Reading an antibody interface through its side chains

An aspartate sat in a loop just beyond a glutamate-rich helix of the target, a bacterial polymerase beta nucleotidyltransferase domain-containing protein. Nearby lay a proline, a phenylalanine and the partly hydrophobic face of another helix. The binder addressing this site was an antibody Fv. All structures and changes in binding described here were computed from modelled interfaces, and none was measured.

Target sequence: MIKATPEQLKIISAILAVHVPGVEARVFGSRITGTPKDYSDLDLALVGAAKLDTAVIGNLREAFEESDIPFRVDIIDWHSISKEFQKIILKKYEVLTP

Starting design: VH: QVQLVQSGAEVKKPGSSVKVSCKASGGNLNPLINHWVRQAPGQGLEYLGYILHNYDFINYNEKFKGRVTITADKSTSTAYMELSSLRSEDTAVYYCARNDLSPEGPLRQYWGQGTMVTVSS VL: DVVMTQSPLSLPVTLGQPASISCRSSQSVLSEYGNNFLYWFQQRPGQSPRRLIYKASKRASGVPDRFSGSGSGTDFTLKISRVEAEDVGVYYCMQKLHKPYTFGQGTKLEIK

A model of the two together, with the target as the first chain:
Amino acid sequence: MIKATPEQLKIISAILAVHVPGVEARVFGSRITGTPKDYSDLDLALVGAAKLDTAVIGNLREAFEESDIPFRVDIIDWHSISKEFQKIILKKYEVLTP
Amino acid sequence: QVQLVQSGAEVKKPGSSVKVSCKASGGNLNPLINHWVRQAPGQGLEYLGYILHNYDFINYNEKFKGRVTITADKSTSTAYMELSSLRSEDTAVYYCARNDLSPEGPLRQYWGQGTMVTVSS
Amino acid sequence: DVVMTQSPLSLPVTLGQPASISCRSSQSVLSEYGNNFLYWFQQRPGQSPRRLIYKASKRASGVPDRFSGSGSGTDFTLKISRVEAEDVGVYYCMQKLHKPYTFGQGTKLEIK
Repeated sequence: MIKATPEQLKIISAILAVHVPGVEARVFGSRITGTPKDYSDLDLALVGAAKLDTAVIGNLREAFEESDIPFRVDIIDWHSISKEFQKIILKKYEVLTP
Repeated sequence: QVQLVQSGAEVKKPGSSVKVSCKASGGNLNPLINHWVRQAPGQGLEYLGYILHNYDFINYNEKFKGRVTITADKSTSTAYMELSSLRSEDTAVYYCARNDLSPEGPLRQYWGQGTMVTVSS
Repeated sequence: DVVMTQSPLSLPVTLGQPASISCRSSQSVLSEYGNNFLYWFQQRPGQSPRRLIYKASKRASGVPDRFSGSGSGTDFTLKISRVEAEDVGVYYCMQKLHKPYTFGQGTKLEIK
């Protein structure tokens, strides 16, 4: 269902496992609902027990930029967004599994 | 300082195999991708393949299909490359390179010192 | 296989002067998402390679800002704004969009 190659998904999962071990990653947006357009982001919502440290999110973004992933990985903290946005994501998402 | 250390130089006969190891020394690296590259004497670089260390996902250069095996030992943070059915043209320095995209490392890509493999009859 | 062609193959440069190395690929290395999978490496005499530039234009960690990369699609350039003695070595471009990944033949930079 997630619109990325198996290789790309494994790279993404490996980076997440190093930076945010045990945190659930939910893929939403265009990579779930339809055909990604050129320059489309992969949207991830990270669901930790509480808000993630801003430094952790920054480090994670840098790691994705330096990786071989060809598209931007757009990361949000589940606990930092509105309940309204959470409800939108809950309507259609997939859990990224290793 | 953290560095990648490869196994020592080897002299091999045609038709035999060689297995080169690549391990972090002076600390831990959080390996993501272990790459293998070779360089024949006086020549440029040639890509052999990679492994996603923690997922056993492997991609080989199809030129070496059936002769190269890349593995990793998660418990020792060691990657291995084995090349079988050696030929004289396999004489080269074999390098490992490792992407460590964790926040703790001062560098995001590390290279081993190289392992000279000489194949002669 | 995608052929990566570097020019020049030998580059004598006066200390403090700029240097420019060209890399041309036989197929586009621009991904459908707008990233160029073109990388530059430096190999100093007797040393292992090190990555200088990733995704055509982004400097790797620890690389001095005198190194810059540019280009898109099939034509790429590595520039050194002011060559220093430590810059002597062989420079390789590499593509990582099409498998197998391939390197250019190398450009030997020397101080004249």

Residues are numbered sequentially along each chain. Each mutant was made from, and compared with, the best design so far, called the reference.

The first mutant combined heavy-chain Pro103→Gln with light-chain Tyr33→Met. The proline had rested against target His19 and Asn59, and the tyrosine against target Arg31, Pro70 and Phe71. Predicted binding after these replacements was reduced. The complex could not be modelled reliably, and the loss could not be assigned to either replacement alone.

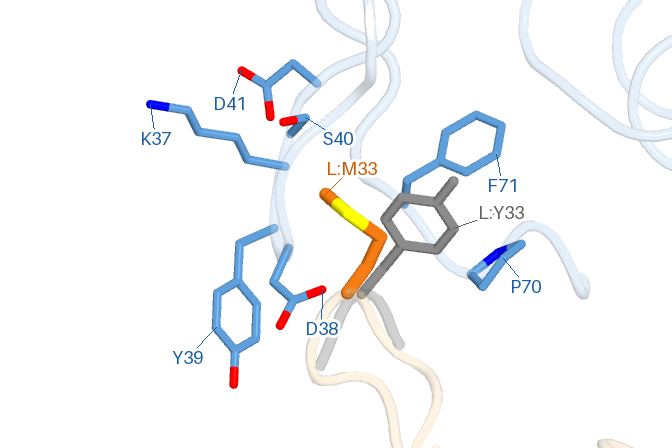
Light-chain Tyr33→Met laid onto the reference pose near target Pro70 and Phe71, with the old side chain gray, the new one orange and target residues blue. Throughout, dashed lines are the polar contacts of just the one model drawn; a bond that most other predictions lack is treated as absent in the text.

Heavy-chain Arg108→Phe replaced a CDR-H3 arginine that formed a salt bridge with target Glu62 and leaned on Glu66. Versus the reference, this mutant was predicted to bind worse. Its placement was uncertain, but an uncharged ring would presumably be a poor partner for these glutamates.

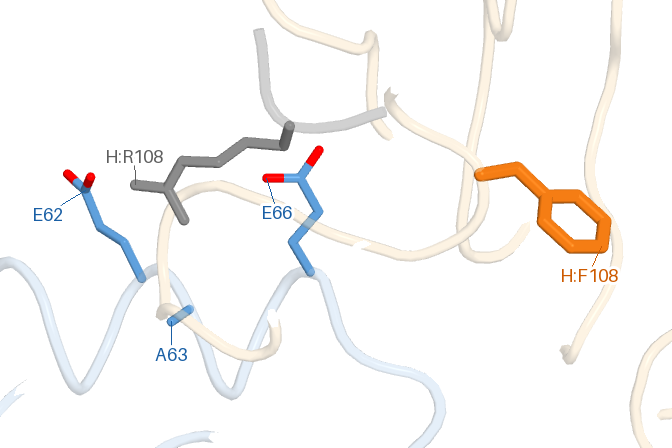
Heavy-chain Arg108→Phe laid onto the reference pose beside target Glu62 and Glu66.

Light-chain Gly34→Met and Lys99→Asn came together. The glycine had only grazed target Tyr39, while the lysine formed a salt bridge with target Glu7. Following these replacements, the antibody was expected to bind less tightly. No dependable structure emerged. Crowding at the glycine site or loss of the charge pair might have been responsible.

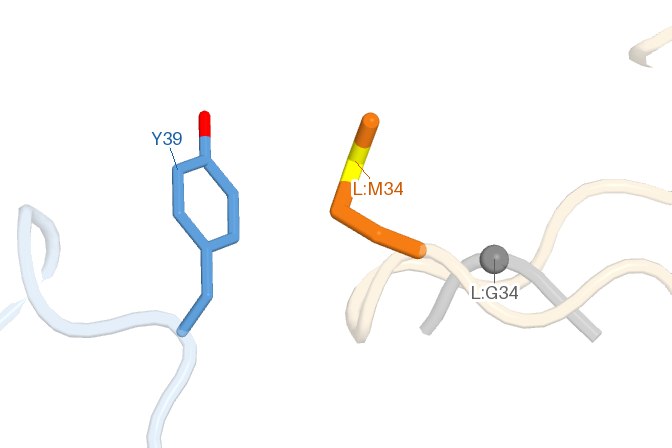
Light-chain Gly34→Met near target Tyr39.

Heavy-chain Leu32→Phe enlarged a CDR-H1 residue lying against target Ala14 and Ile15. Placed in the reference, it shifted predicted binding unfavorably. The new contacts could not be established, though a rigid ring may have fitted this helix face less well than leucine.

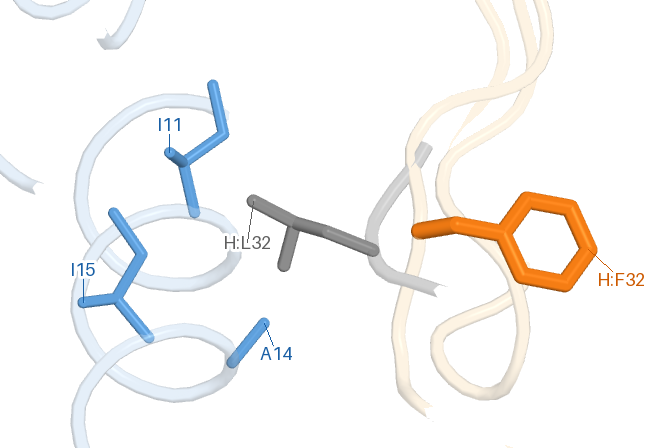
Heavy-chain Leu32→Phe with target Ile11, Ala14 and Ile15.

Heavy-chain Leu101→Arg altered a CDR-H3 residue that touched target Ile15 and Ser67 and hydrogen-bonded through its backbone to target His19. Computed binding was reduced. The model settled on no clear arrangement. Despite the acidic residues nearby, a long, charged side chain probably suited the nonpolar surface at target Ile15 poorly.

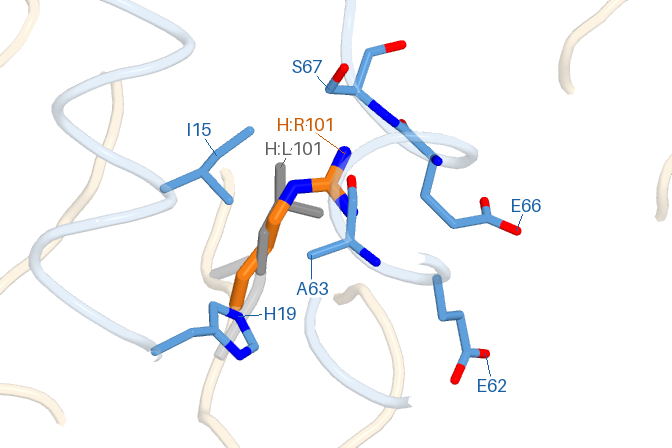
Heavy-chain Leu101→Arg among target Ile15, His19, Glu66 and Ser67.

Light-chain Tyr33→Asp was paired with light-chain Lys55→Gln. The tyrosine had contacted target Arg31, Pro70 and Phe71, and the lysine had hydrogen-bonded to the backbone of target Ser67 and Ile69. Against the reference, the pair was predicted to bind worse, and its geometry remained unresolved. Losing the ring, losing the lysine or making the antibody more negative beside an acidic surface could each have contributed.

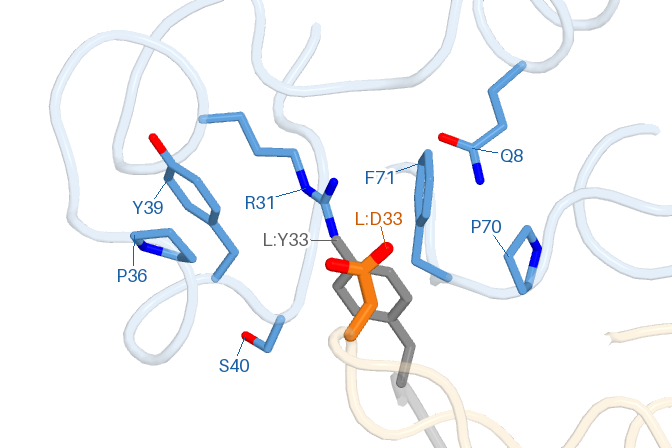
Light-chain Tyr33→Asp near target Arg31, Pro70 and Phe71.

Heavy-chain Pro103→Tyr changed only the proline beside target His19 and Asn59. Following this replacement, the antibody was expected to bind less tightly. No trustworthy pose was obtained. Proline may have helped shape CDR-H3, an inference also compatible with the earlier glutamine mutant. The starting design remained the reference.

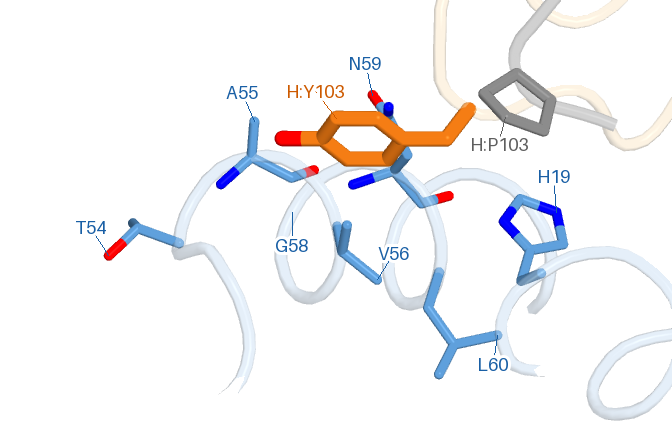
Heavy-chain Pro103→Tyr laid onto the reference pose near target His19 and Asn59.

Heavy-chain Leu101→Ile was combined with light-chain Asn35→Ile. The leucine had touched target Ile15 and Ser67, while the asparagine lay against target Pro70 and hydrogen-bonded to its backbone. Together they shifted predicted binding favorably, and both were carried forward. Heavy-chain Ile101 covered target Ala14, Ile15 and Val18 and kept its backbone bond to His19, while light-chain Ile35 met target Phe71.

Neighbors adjusted too. Heavy-chain Leu32 moved from target Ala14 and Ile15 to Ile11, heavy-chain Leu107 reached target Glu66, and light-chain Lys55 lost its bond to target Ile69. Better hydrophobic packing was a plausible explanation, although neither isoleucine was tested alone.

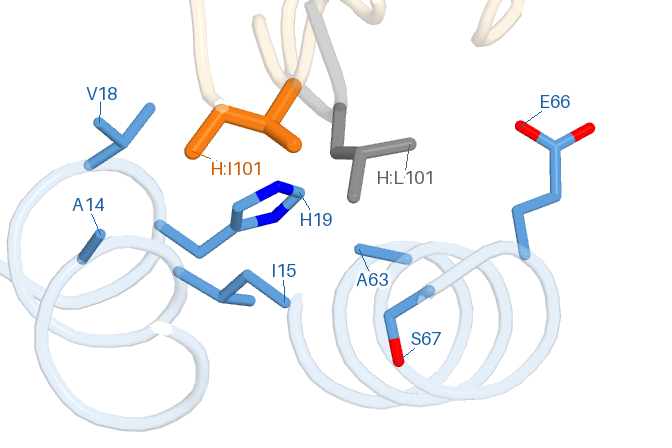
Heavy-chain Leu101→Ile with target Ala14, Ile15, Val18 and His19.

Heavy-chain Asn99→Thr changed a CDR-H3 residue with no lasting hold on the target. Predicted binding improved, and this mutant became the reference. Threonine made no persistent contact either, but the backbone bond to target His19 passed from heavy-chain Ile101 to Ser102. Heavy-chain Asp56 gained a salt bridge with target Lys10, and heavy-chain Phe57 reached target Pro6, while heavy-chain Tyr55 left target Lys10 and Ala14. The benefit was probably indirect, perhaps through the shape of the loop.

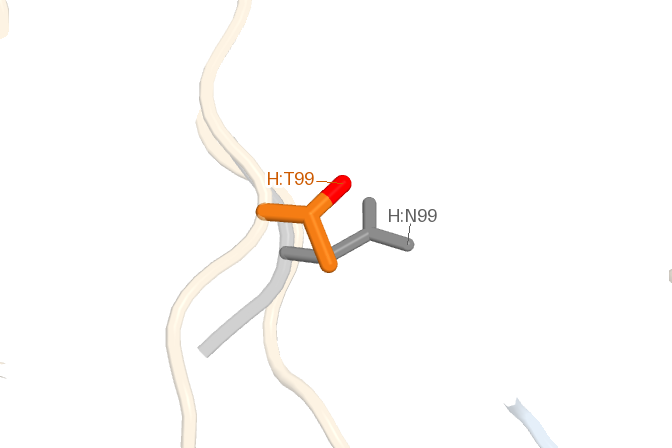
Heavy-chain Asn99→Thr, with no target residue close enough to be drawn.

Heavy-chain Leu32→Met replaced the leucine now resting on target Ile11. Versus the reference, it was predicted to bind worse. Methionine touched both Ile11 and Ile15 of the target, and heavy-chain Leu52 reached target Glu7, so the contacts did not explain the loss. Ordering a more flexible side chain may have carried a cost.

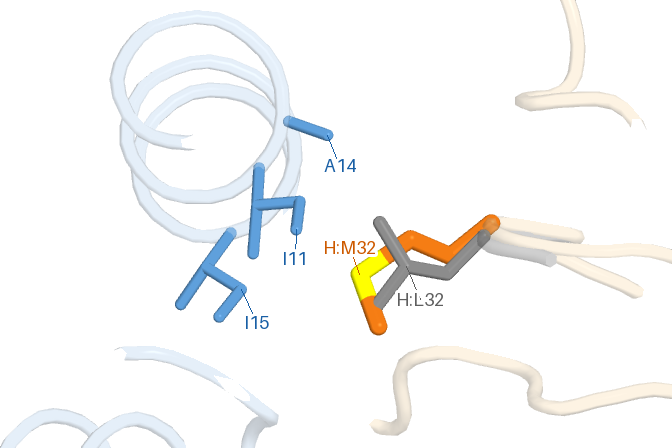
Heavy-chain Leu32→Met beside target Ile11, Ala14 and Ile15.

Light-chain Phe37→Met exchanged a CDR-L1 ring that lay against target Asp68 and Pro70. Following this replacement, the antibody was expected to bind more tightly, and the methionine was kept. It touched the same residues, while light-chain Tyr39 gained a hydrogen bond to target Asp68 and light-chain Lys96 packed against that aspartate. Light-chain Tyr33 also regained contact with target Arg31. The slimmer side chain may have let its neighbors settle around the target loop.

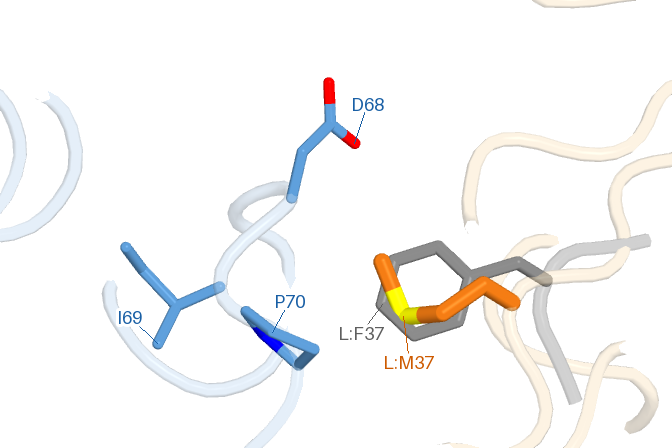
Light-chain Phe37→Met with target Asp68, Ile69 and Pro70.

Heavy-chain Phe57→Tyr added a hydroxyl to a CDR-H2 ring touching target Pro6, Glu7 and Lys10. It left predicted binding about where it was, and the reference kept phenylalanine. Tyrosine retained only the contact with target Glu7, suggesting that the ring's exact seating mattered little.

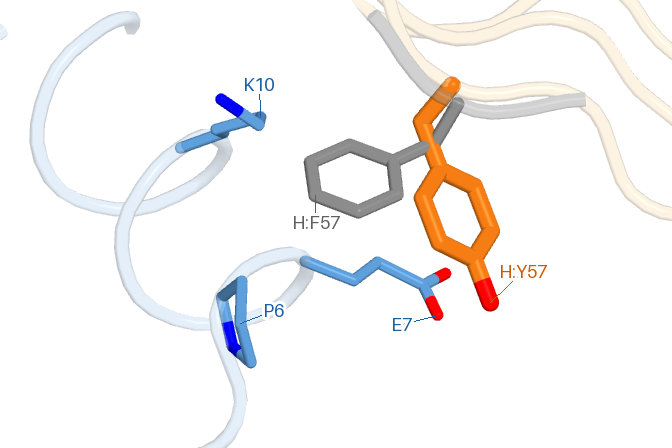
Heavy-chain Phe57→Tyr near target Pro6, Glu7 and Lys10.

Heavy-chain Leu32→Thr shortened the side chain that met target Ile11. Modelled binding was reduced. Threonine held no consistent contact, and although heavy-chain Pro31 reached target Ala14 and Val18, heavy-chain Asp56 lost its salt bridge with target Lys10. Taken with phenylalanine and methionine, this suggested that the position favored leucine's particular length and branching.

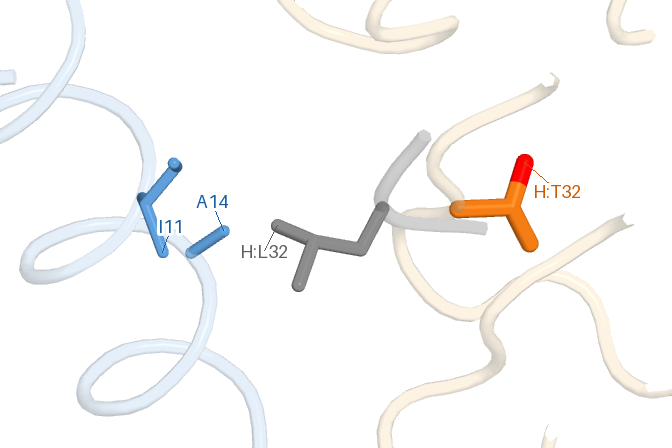
Heavy-chain Leu32→Thr beside target Ile11 and Ala14.

Light-chain Ser31→Thr added a methyl group to a residue that touched target Pro70 and hydrogen-bonded to its backbone. The mutant was predicted to bind about as well as the reference, so serine stayed. Threonine made the same contacts, probably because it preserved the hydroxyl.

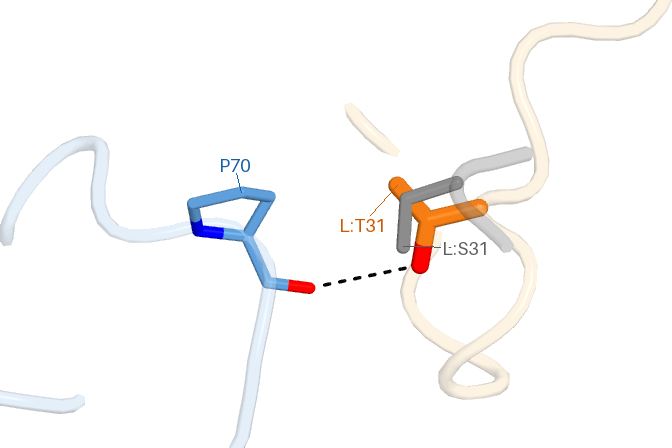
Light-chain Ser31→Thr next to target Pro70.

Heavy-chain Tyr50→Pro replaced a CDR-H2 tyrosine that lay against target Glu7 and hydrogen-bonded to it. Following this replacement, the antibody was expected to bind far less tightly. Proline scarcely reached the glutamate. Some contacts appeared elsewhere, including at target His19, but heavy-chain Leu32 lost target Ile11 and heavy-chain Asp56 lost target Lys10. Besides removing the ring and hydroxyl, proline may have distorted the backbone supporting this side of the interface.

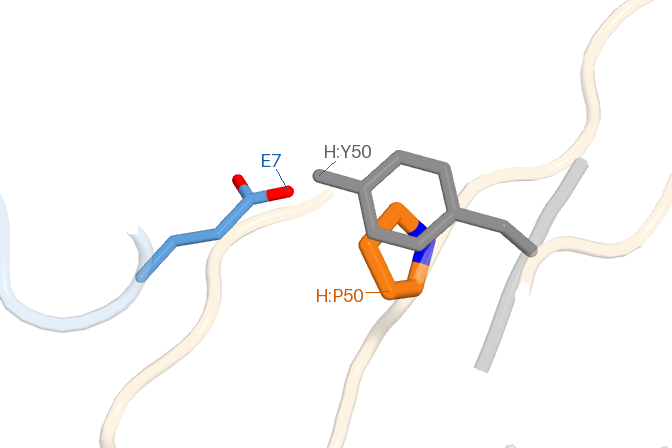
Heavy-chain Tyr50→Pro near target Glu7.

The best design overall carried heavy-chain Asn99→Thr and Leu101→Ile with light-chain Asn35→Ile and Phe37→Met. It was predicted to bind far better than the start, and its interface was modelled with confidence.

Final design: VH: QVQLVQSGAEVKKPGSSVKVSCKASGGNLNPLINHWVRQAPGQGLEYLGYILHNYDFINYNEKFKGRVTITADKSTSTAYMELSSLRSEDTAVYYCARTDISPEGPLRQYWGQGTMVTVSS VL: DVVMTQSPLSLPVTLGQPASISCRSSQSVLSEYGINMLYWFQQRPGQSPRRLIYKASKRASGVPDRFSGSGSGTDFTLKISRVEAEDVGVYYCMQKLHKPYTFGQGTKLEIK

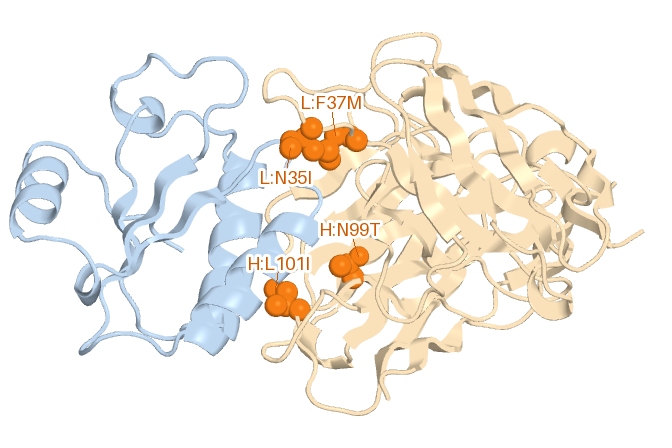
The whole final complex, with the target pale blue, the binder pale orange and side chains that differ from the start as orange spheres.

Along the target helix bearing Ile11, Ala14, Ile15 and Val18, the predictions favored branched aliphatic side chains: leucine at heavy-chain 32 and isoleucine at heavy-chain 101, the latter tested only alongside light-chain Ile35. Near target Glu7 and Lys10, they favored heavy-chain Tyr50 and accepted phenylalanine or tyrosine at heavy-chain 57, with heavy-chain Asp56 and light-chain Lys99 supplying complementary charges. Threonine was preferred at heavy-chain 99, away from direct contact.

Around target Asp68, the favored arrangement was a flexible light-chain Met37 beside the hydroxyl of light-chain Tyr39 and the charge of light-chain Lys96. Target Pro70 and Phe71 were met by light-chain Tyr33, Ile35 and a small hydroxyl residue at 31, while light-chain Arg51, Lys55 and Lys58 faced the acidic stretch around target Glu65 and Glu66. The predictions argued against proline at heavy-chain 50 above all, and also against arginine at heavy-chain 101, departures from heavy-chain Leu32 or Pro103, and giving up positive charge such as heavy-chain Arg108 opposite this acidic surface.